The target was the translationally-controlled tumor protein like protein from Tritrichomonadida.

Target sequence: MRLYECPFTNDELISDAYPHKLREDIGCLEFESRYVEKLADEEDPNSKYQVLDIVENFGLQEFEMKKAAFMGWVKSYMPKRKGQLEQNNPSIVADFMKDAKAFATYIATNWSNISVYMGKSGDPDSMLLFAEERDGKTYFLLLEKGADNFKC

Starting minibinder: GKKEDIRLRKRFAKKSIIELEVMIFVNTRKFDALSEILGKFPDSGLYKDVARTKEKVQNVLRLLYQELHAKKRAQ

Modelled complex:
């Protein structure tokens, strides 16, 4: 199983245990999320609630972000990650920059269908996940080279 | 903790979509203000109290968004 996390906060964001594919044209991994039913109170069968499995399992936190704030995040996060990659994994820097541009363009173009999530730290400047509503399903989009990953 | 989440979910389940959107709007501004205070006054004697309040607002927002999505899906 591969775990993806923010390289700056160490927030655990998502894993490849969910149905996923690589969208190579925009450099992102796309993970399918499903609503699951849970009991808020194990002793009360009427305490049912619905939550996206990825959101619940990784403690992801939705927050309000305007499109202009997203563009600000791109201008701040991508150079910071580039600098880190130049030191730690320089062979992928060119691909990262190409992917980051394509990904940011896709998210901005599809903004009306995007909800923004941050990890457990609650840091809006960290690596973010973008949930796209498409065809009655919710897909979590992760810029692949924007996050660290480990086999665990 | 868990008992507080149960109470909040029951309260939010009774709210309309518009009421939930208003509550998200208000709590988002509270979250932003608390974050600014922590950044501006890191050495205040109130830092831990402000951080704890921010965590509570963060949890309220999490539950509000979950309920908002549930109501929109039910439409």
């Amino acid at each position: 199983m591969r775990l993806y996390e923010c390289p700056f906060t160490n927030d655990e964001l998502i894993s490849d245990a969910y149905p996923h594919k690589l969208r190579e044209d925009i450099g992102c991994l796309e993970f399918e999320s499903r609503y699951v039913e849970k009991l808020a109170d194990e002793e009360d069968p009427n305490s049912k609630y619905q939550v996206l499995d990825i959101v619940e399992n990784f403690g992801l936190q939705e927050f309000e972000m305007k499109k202009a704030a997203f563009m600000g995040w791109v201008k701040s996060y991508m150079p910071k990650r580039k600098g880190q990659l130049e030191q730690n994994n320089p062979s992928i820097v060119a691909d990262f920059m190409k992917d980051a541009k394509a990904f940011a363009t896709y998210i901005a173009t599809n903004w009306s269908n995007i909800s923004v999530y941050m990890g457990k730290s609650g840091d809006p400047d960290s690596m973010l996940l973008f949930a796209e509503e498409r065809d009655g399903k919710t897909y979590f989009l992760l810029l692949e080279k924007g996050a660290d990953n480990f086999k665990c | 903790g868990k008992k507080e989440d149960i109470r909040l979910r029951k309260r939010f389940a009774k709210k309309s979509i518009i009421e939930l959107e208003v509550m998200i709007f208000v709590n988002t501004r509270k979250f932003d203000a608390l974050s600014e205070i922590l950044g501006k006054f890191p050495d205040s004697g109130l830092y831990k109290d402000v951080a704890r309040t921010k965590e509570k607002v963060q949890n309220v927002l999490r539950l509000l968004y979950q309920e908002l999505h549930a109501k929109k899906r039910a439409q």

All structures and binding effects here were computed rather than measured, and may be mistaken.

Swapping the binder's Lys2 to Tyr was predicted to be neutral. In helix 1, the lysine had only grazed target Ala40 and Glu42, whereas the tyrosine lay against Ala40 and hydrogen bonded to the backbone of both. These added loop contacts brought no clear gain, and the starting design remained the parent sequence.

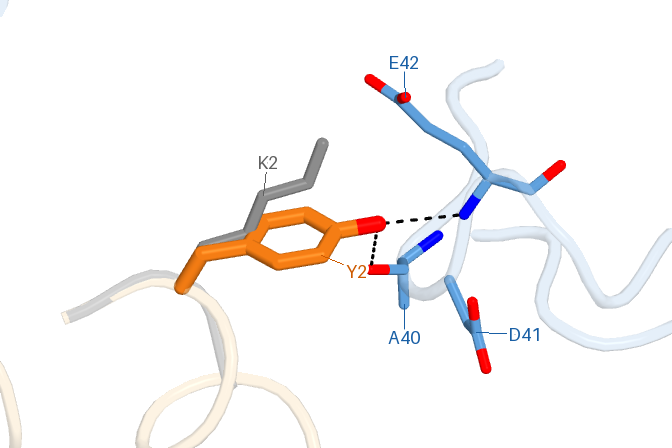
Lys2 to Tyr beside target Ala40, Asp41 and Glu42, with the old side chain gray, the new one orange and target residues blue. Dashes in these pictures mark polar contacts in a single prediction; some don't hold up in repeat predictions, and the text doesn't count them.

A mutant combining Arg9 to Val, Phe31 to Trp and Gln66 to Arg came out far behind in the prediction. Arg9 had rested on target Tyr49, Phe31 had brushed target Met118 and Gly122, and Gln66 had leaned on target Val51. With all three helices altered and no reliable placement of the binder, no single swap could be blamed.

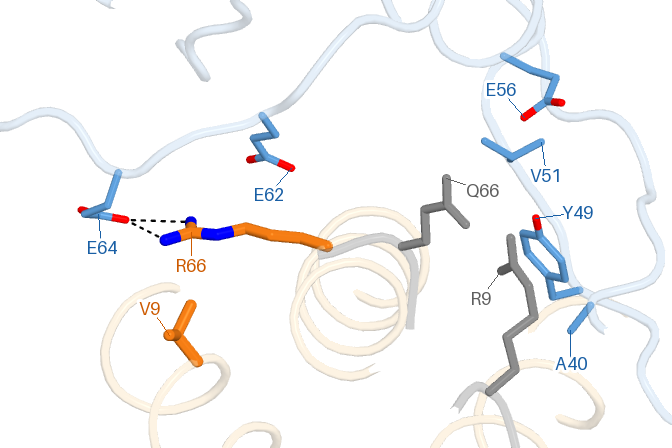
Gln66 to Arg and Arg9 to Val, with target Ala40, Tyr49, Val51, Glu56, Glu62 and Glu64.

With Arg9 to Val alone, predicted affinity fell, and the pose was again uncertain. A short, branched valine probably could not reproduce arginine's contact with the target's Tyr49 ring.

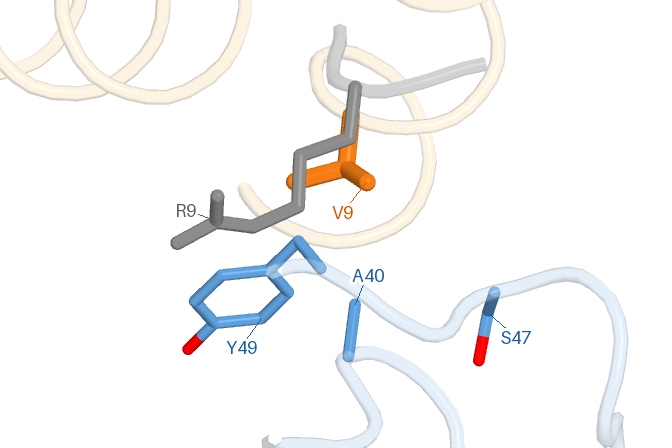
Arg9 to Val, with target Ala40, Ser47 and Tyr49.

Arg9 to Gln was predicted to be strongly deleterious. Glutamine is longer than valine and polar, but it too left the binder without a dependable pose.

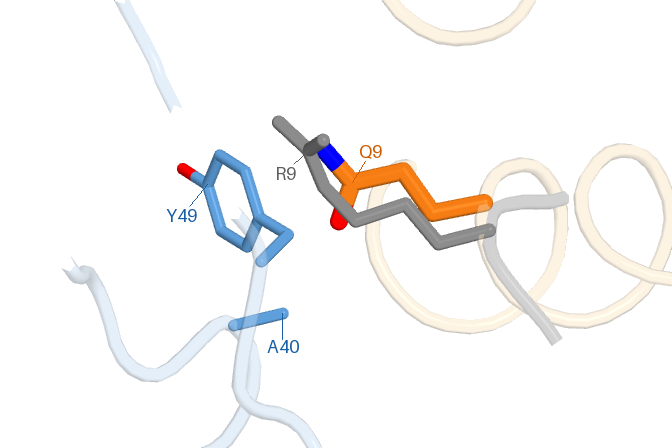
Arg9 to Gln, with target Ala40 and Tyr49.

Arg9 to Leu was far inferior by the score, with no trustworthy pose either. All three replacements were shorter and uncharged, suggesting that arginine's reach or its flat, positive tip suited target Tyr49. Arg9 stayed.

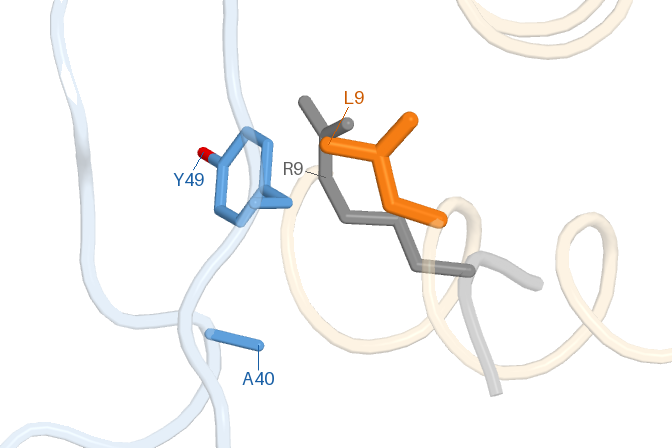
Arg9 to Leu, with target Ala40 and Tyr49.

Glu21 to Asn, Thr28 to Asn and Tyr65 to Phe together lowered predicted affinity. In helix 2, Glu21 had made no lasting target contact and Thr28 had just reached target Glu64. Tyr65, in helix 3, had lain against target Glu62 and Phe63 and hydrogen bonded to the Glu64 backbone. The mutant could not be placed reliably, so the cause remained open and none of its swaps was kept.

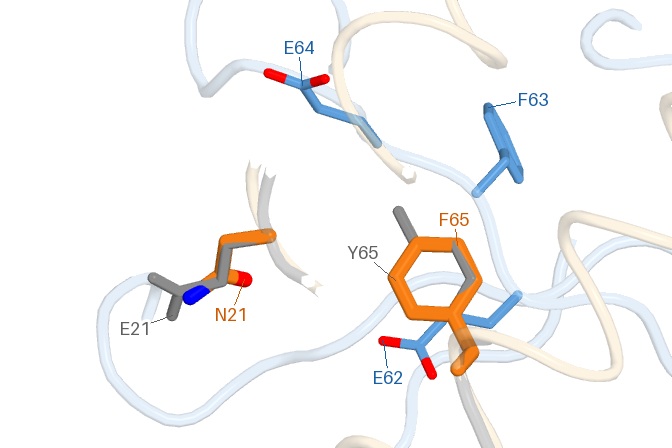
Tyr65 to Phe and Glu21 to Asn, with the mutant laid onto the earlier pose beside target Glu62, Phe63 and Glu64.

Asp32 to Glu was predicted to be beneficial and entered the parent sequence. Neither side chain held a contact with the target, and binder Arg29 lost its salt bridge to target Glu64, so the contacts did not explain the gain. Glutamate's greater preference for helices may have steadied helix 2.

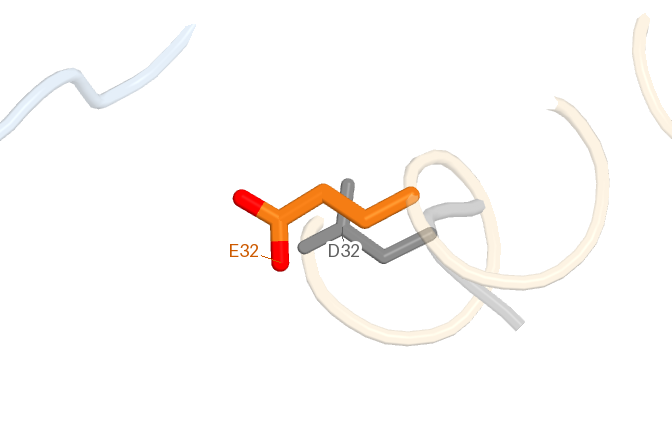
Asp32 to Glu, with no target residue near enough to draw.

With Phe25 to Ser, predicted affinity rose, and the swap was carried forward. The helix 2 phenylalanine had no regular partner on the target, while serine lightly touched target Glu64 in a shifted pose. Removing the bulky ring perhaps let the binder settle differently.

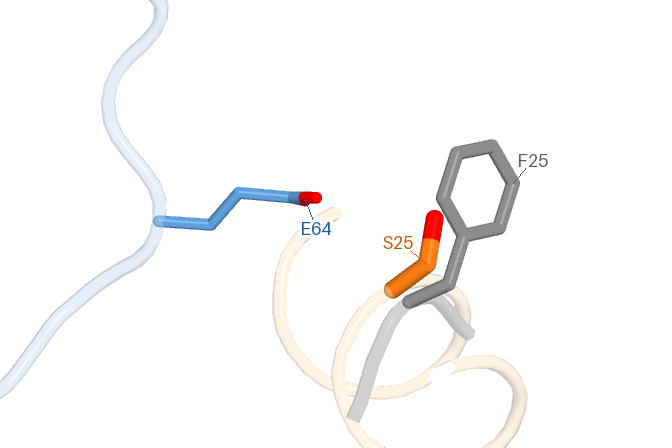
Phe25 to Ser, with target Glu64.

Tyr65 to Phe, now made alone on the updated parent sequence, came out ahead in the prediction and was kept. The ring still lay against target Glu62 and Phe63, but the hydrogen bond to the Glu64 backbone went with the hydroxyl. As the pose shifted, binder Thr28 settled against target Glu64, Phe31 met target Pro124, and Lys54 hydrogen bonded to the backbone of target Gly122. These new contacts plausibly outweighed the lost bond.

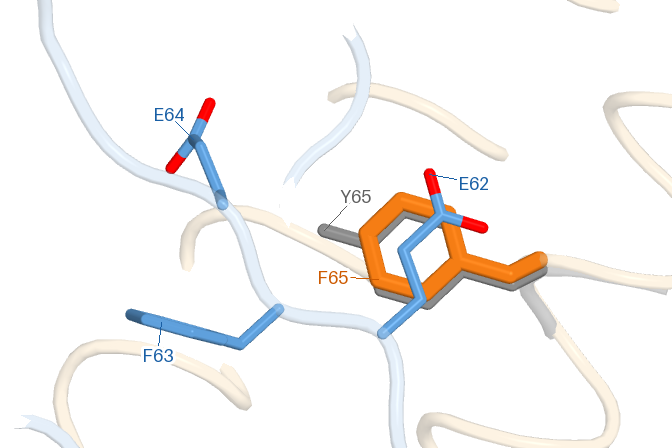
Tyr65 to Phe, with target Glu62, Phe63 and Glu64.

The combination of Ile6 to Lys, Thr28 to Gln and His69 to Arg was inferior by the score. Lys6 kept isoleucine's contacts with target Ala40 and Asp41 and added salt bridges to Asp41 and Asp44. Gln28 reached target Phe63 as well as Glu64. Arg69 traded histidine's hydrogen bond and close fit with target Glu62 for salt bridges to Glu62 and Glu133 and hydrogen bonds to Ser115 and Tyr117. The richer contacts did not account for the loss, although charged groups do pay a price for leaving water. All three swaps were dropped.

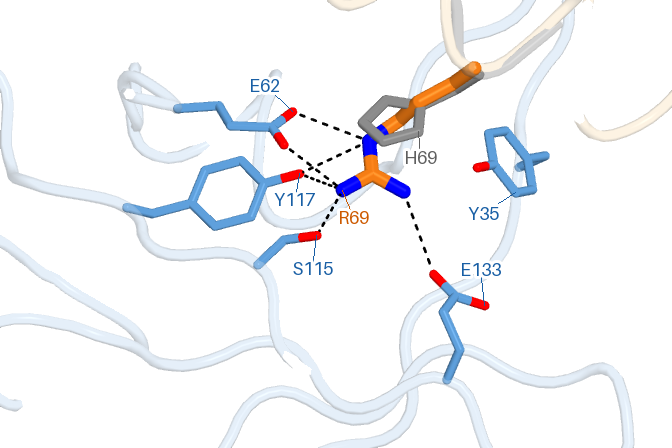
His69 to Arg, with target Tyr35, Glu62, Ser115, Tyr117 and Glu133.

Thr28 to Val was predicted to be deleterious and was not kept. Valine, similar in shape but lacking the hydroxyl, still touched target Glu64, while binder Lys54 lost its bond to the target's Gly122 backbone. A wholly nonpolar side chain may have suited this polar spot less well.

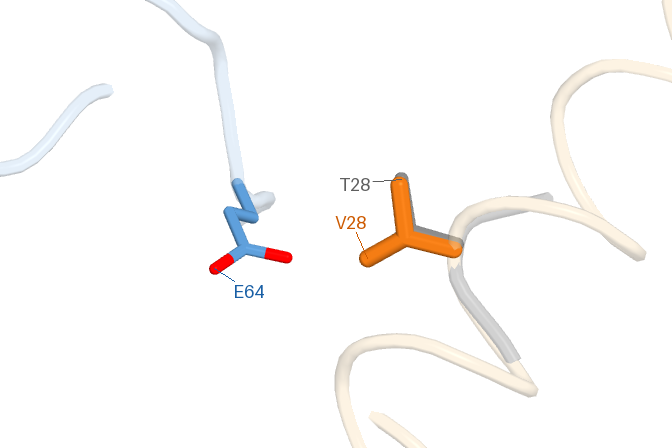
Thr28 to Val, with target Glu64.

Phe65 to Ser left predicted affinity about level. The ring's contacts with target Glu62 and Phe63 vanished, serine found no stable partner, and the binder took a different pose. That alternative arrangement may have compensated, so the tie said little about the ring's value in the earlier pose. The parent sequence kept Phe65.

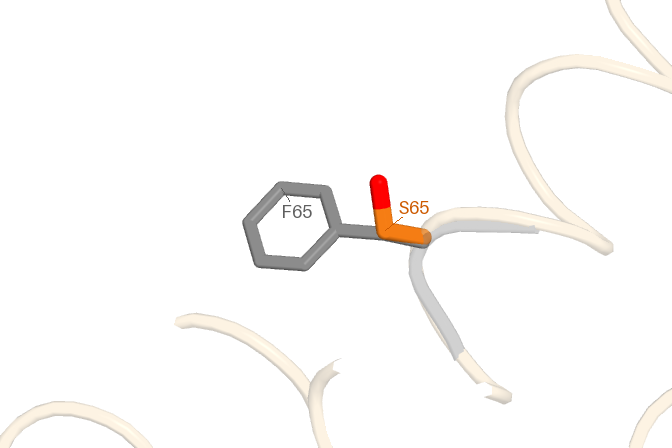
Phe65 to Ser, with the old binder laid onto the new pose and no target residue near enough to draw.

Ile6 to Phe came out behind in the prediction. The ring kept the contacts with target Ala40 and Asp41 and reached Ser47, but the pose shifted. Its bulk may have nudged helix 1 out of a better fit, and Ile6 stayed.

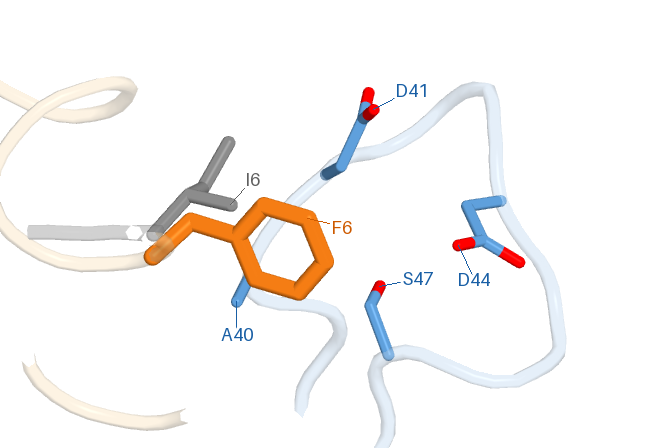
Ile6 to Phe, with target Ala40, Asp41, Asp44 and Ser47.

Thr28 to Asn, this time by itself, was superior by the score and joined the parent sequence. Like threonine, asparagine lay against target Glu64, but it also hydrogen bonded to that residue's backbone, and binder Phe31 gained contact with target Phe63. A short amide seemed well matched to this exposed backbone. Both this swap and Tyr65 to Phe had belonged to an unfavorable combination on the starting design, so that result had been a poor guide to their individual effects later.

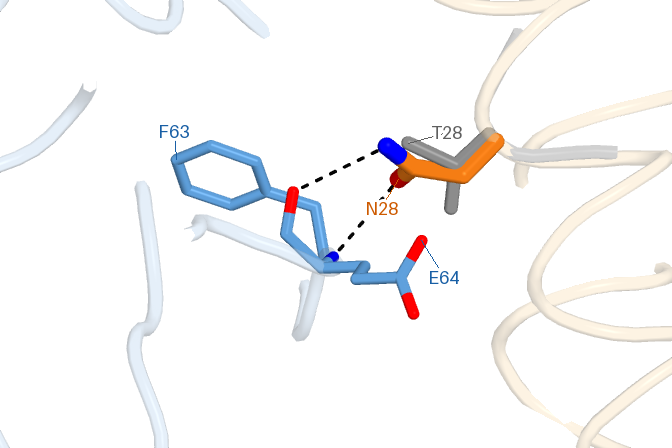
Thr28 to Asn, with target Phe63 and Glu64.

With Asn28 to Met, predicted affinity fell sharply. Methionine lost both the backbone bond and the contact with target Glu64, and the pose moved. Binder Phe31 left target Phe63 and Pro124, and Lys54 let go of target Gly122. As with valine, the result suggested a need for a small polar residue here, and Asn28 was retained.

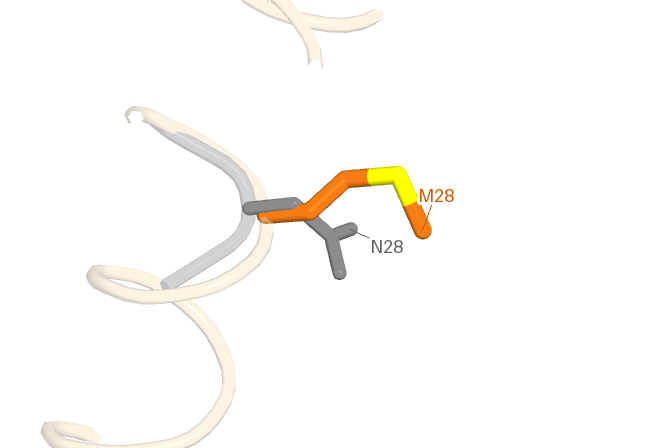
Asn28 to Met, with the old binder laid onto the new pose and no target residue near enough to draw.

Arg29 to Glu was neutral in the prediction and was not adopted. Arginine had already lost its salt bridge to target Glu64, and glutamate made no lasting contact either, which probably explained why reversing the charge mattered so little.

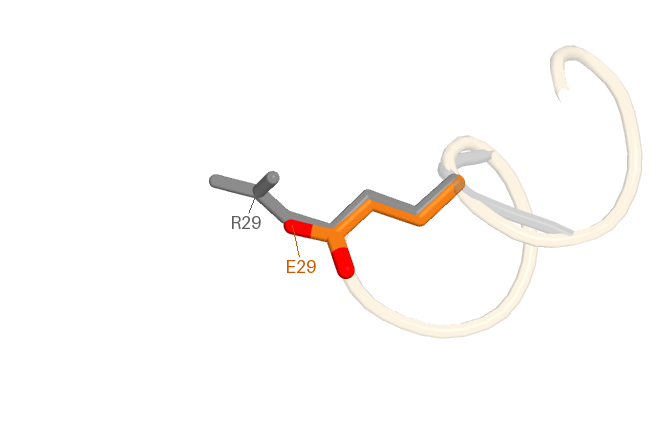
Arg29 to Glu, with no target residue near enough to draw.

Arg11 to Glu, Ser35 to Val and Val50 to Ile were together predicted to be beneficial, and all were kept. Position 11 in helix 1 and position 50 in helix 3 had no persistent target contact before or after. In helix 2, Ser35 had skimmed target Gly122, whereas Val35 rested on Pro124, a natural nonpolar partner. Binder Lys54 also drew against target Gly122 and added a hydrogen bond to the Ser121 backbone. Val35 offered the most visible explanation, but its effect was never isolated.

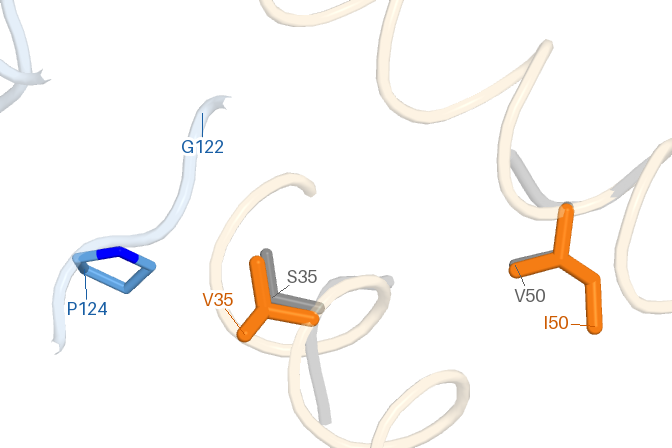
Ser35 to Val and Val50 to Ile, with target Gly122 and Pro124.

That mutant was the best overall, far ahead of the starting design in the prediction and with a confidently modelled interface. It carried Arg11 to Glu, Phe25 to Ser, Thr28 to Asn, Asp32 to Glu, Ser35 to Val, Val50 to Ile and Tyr65 to Phe.

Final sequence: GKKEDIRLRKEFAKKSIIELEVMISVNNRKFEALVEILGKFPDSGLYKDIARTKEKVQNVLRLLFQELHAKKRAQ

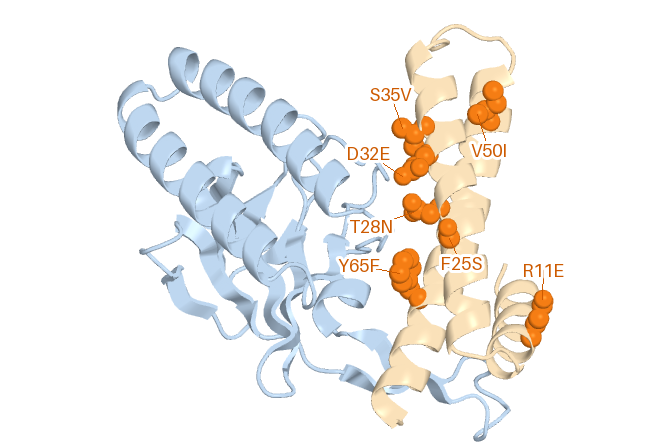
The whole final complex, with the target pale blue, the binder pale orange and side chains that differ from the start as orange spheres.

Along the target's loop from Gln61 to Glu64, the predictions favored a short amide at binder position 28 to bond with the Glu64 backbone. They preferred Phe to Tyr at 65 against target Glu62 and Phe63, although Ser tied in another pose, and Ser to Phe at 25. Binder Gln58 and His69 supplied hydrogen bonds to target Gln61 and Glu62, respectively.

At the target's loop from Met118 to Pro124, the favored design used nonpolar Phe31 and Val35 against Pro124, with Phe31 also reaching Met118 and Phe63, while Lys54 bonded to the Ser121 and Gly122 backbone. On target Tyr49, the predictions favored Arg at binder position 9, joined there by Gln66, and beside target Ala40 and Asp41 they favored Ile at 6. Binder Arg73 lay on target Tyr35 and bonded to Gln50. Of these, positions 31, 35, 54, 58, 66, 69 and 73 were never varied alone, so their needs were less certain.

The predictions argued against shorter, uncharged residues at binder position 9, nonpolar ones at 28 and a bulky ring at 6. They also gave no reason to add salt bridges for their own sake, even on this acidic surface.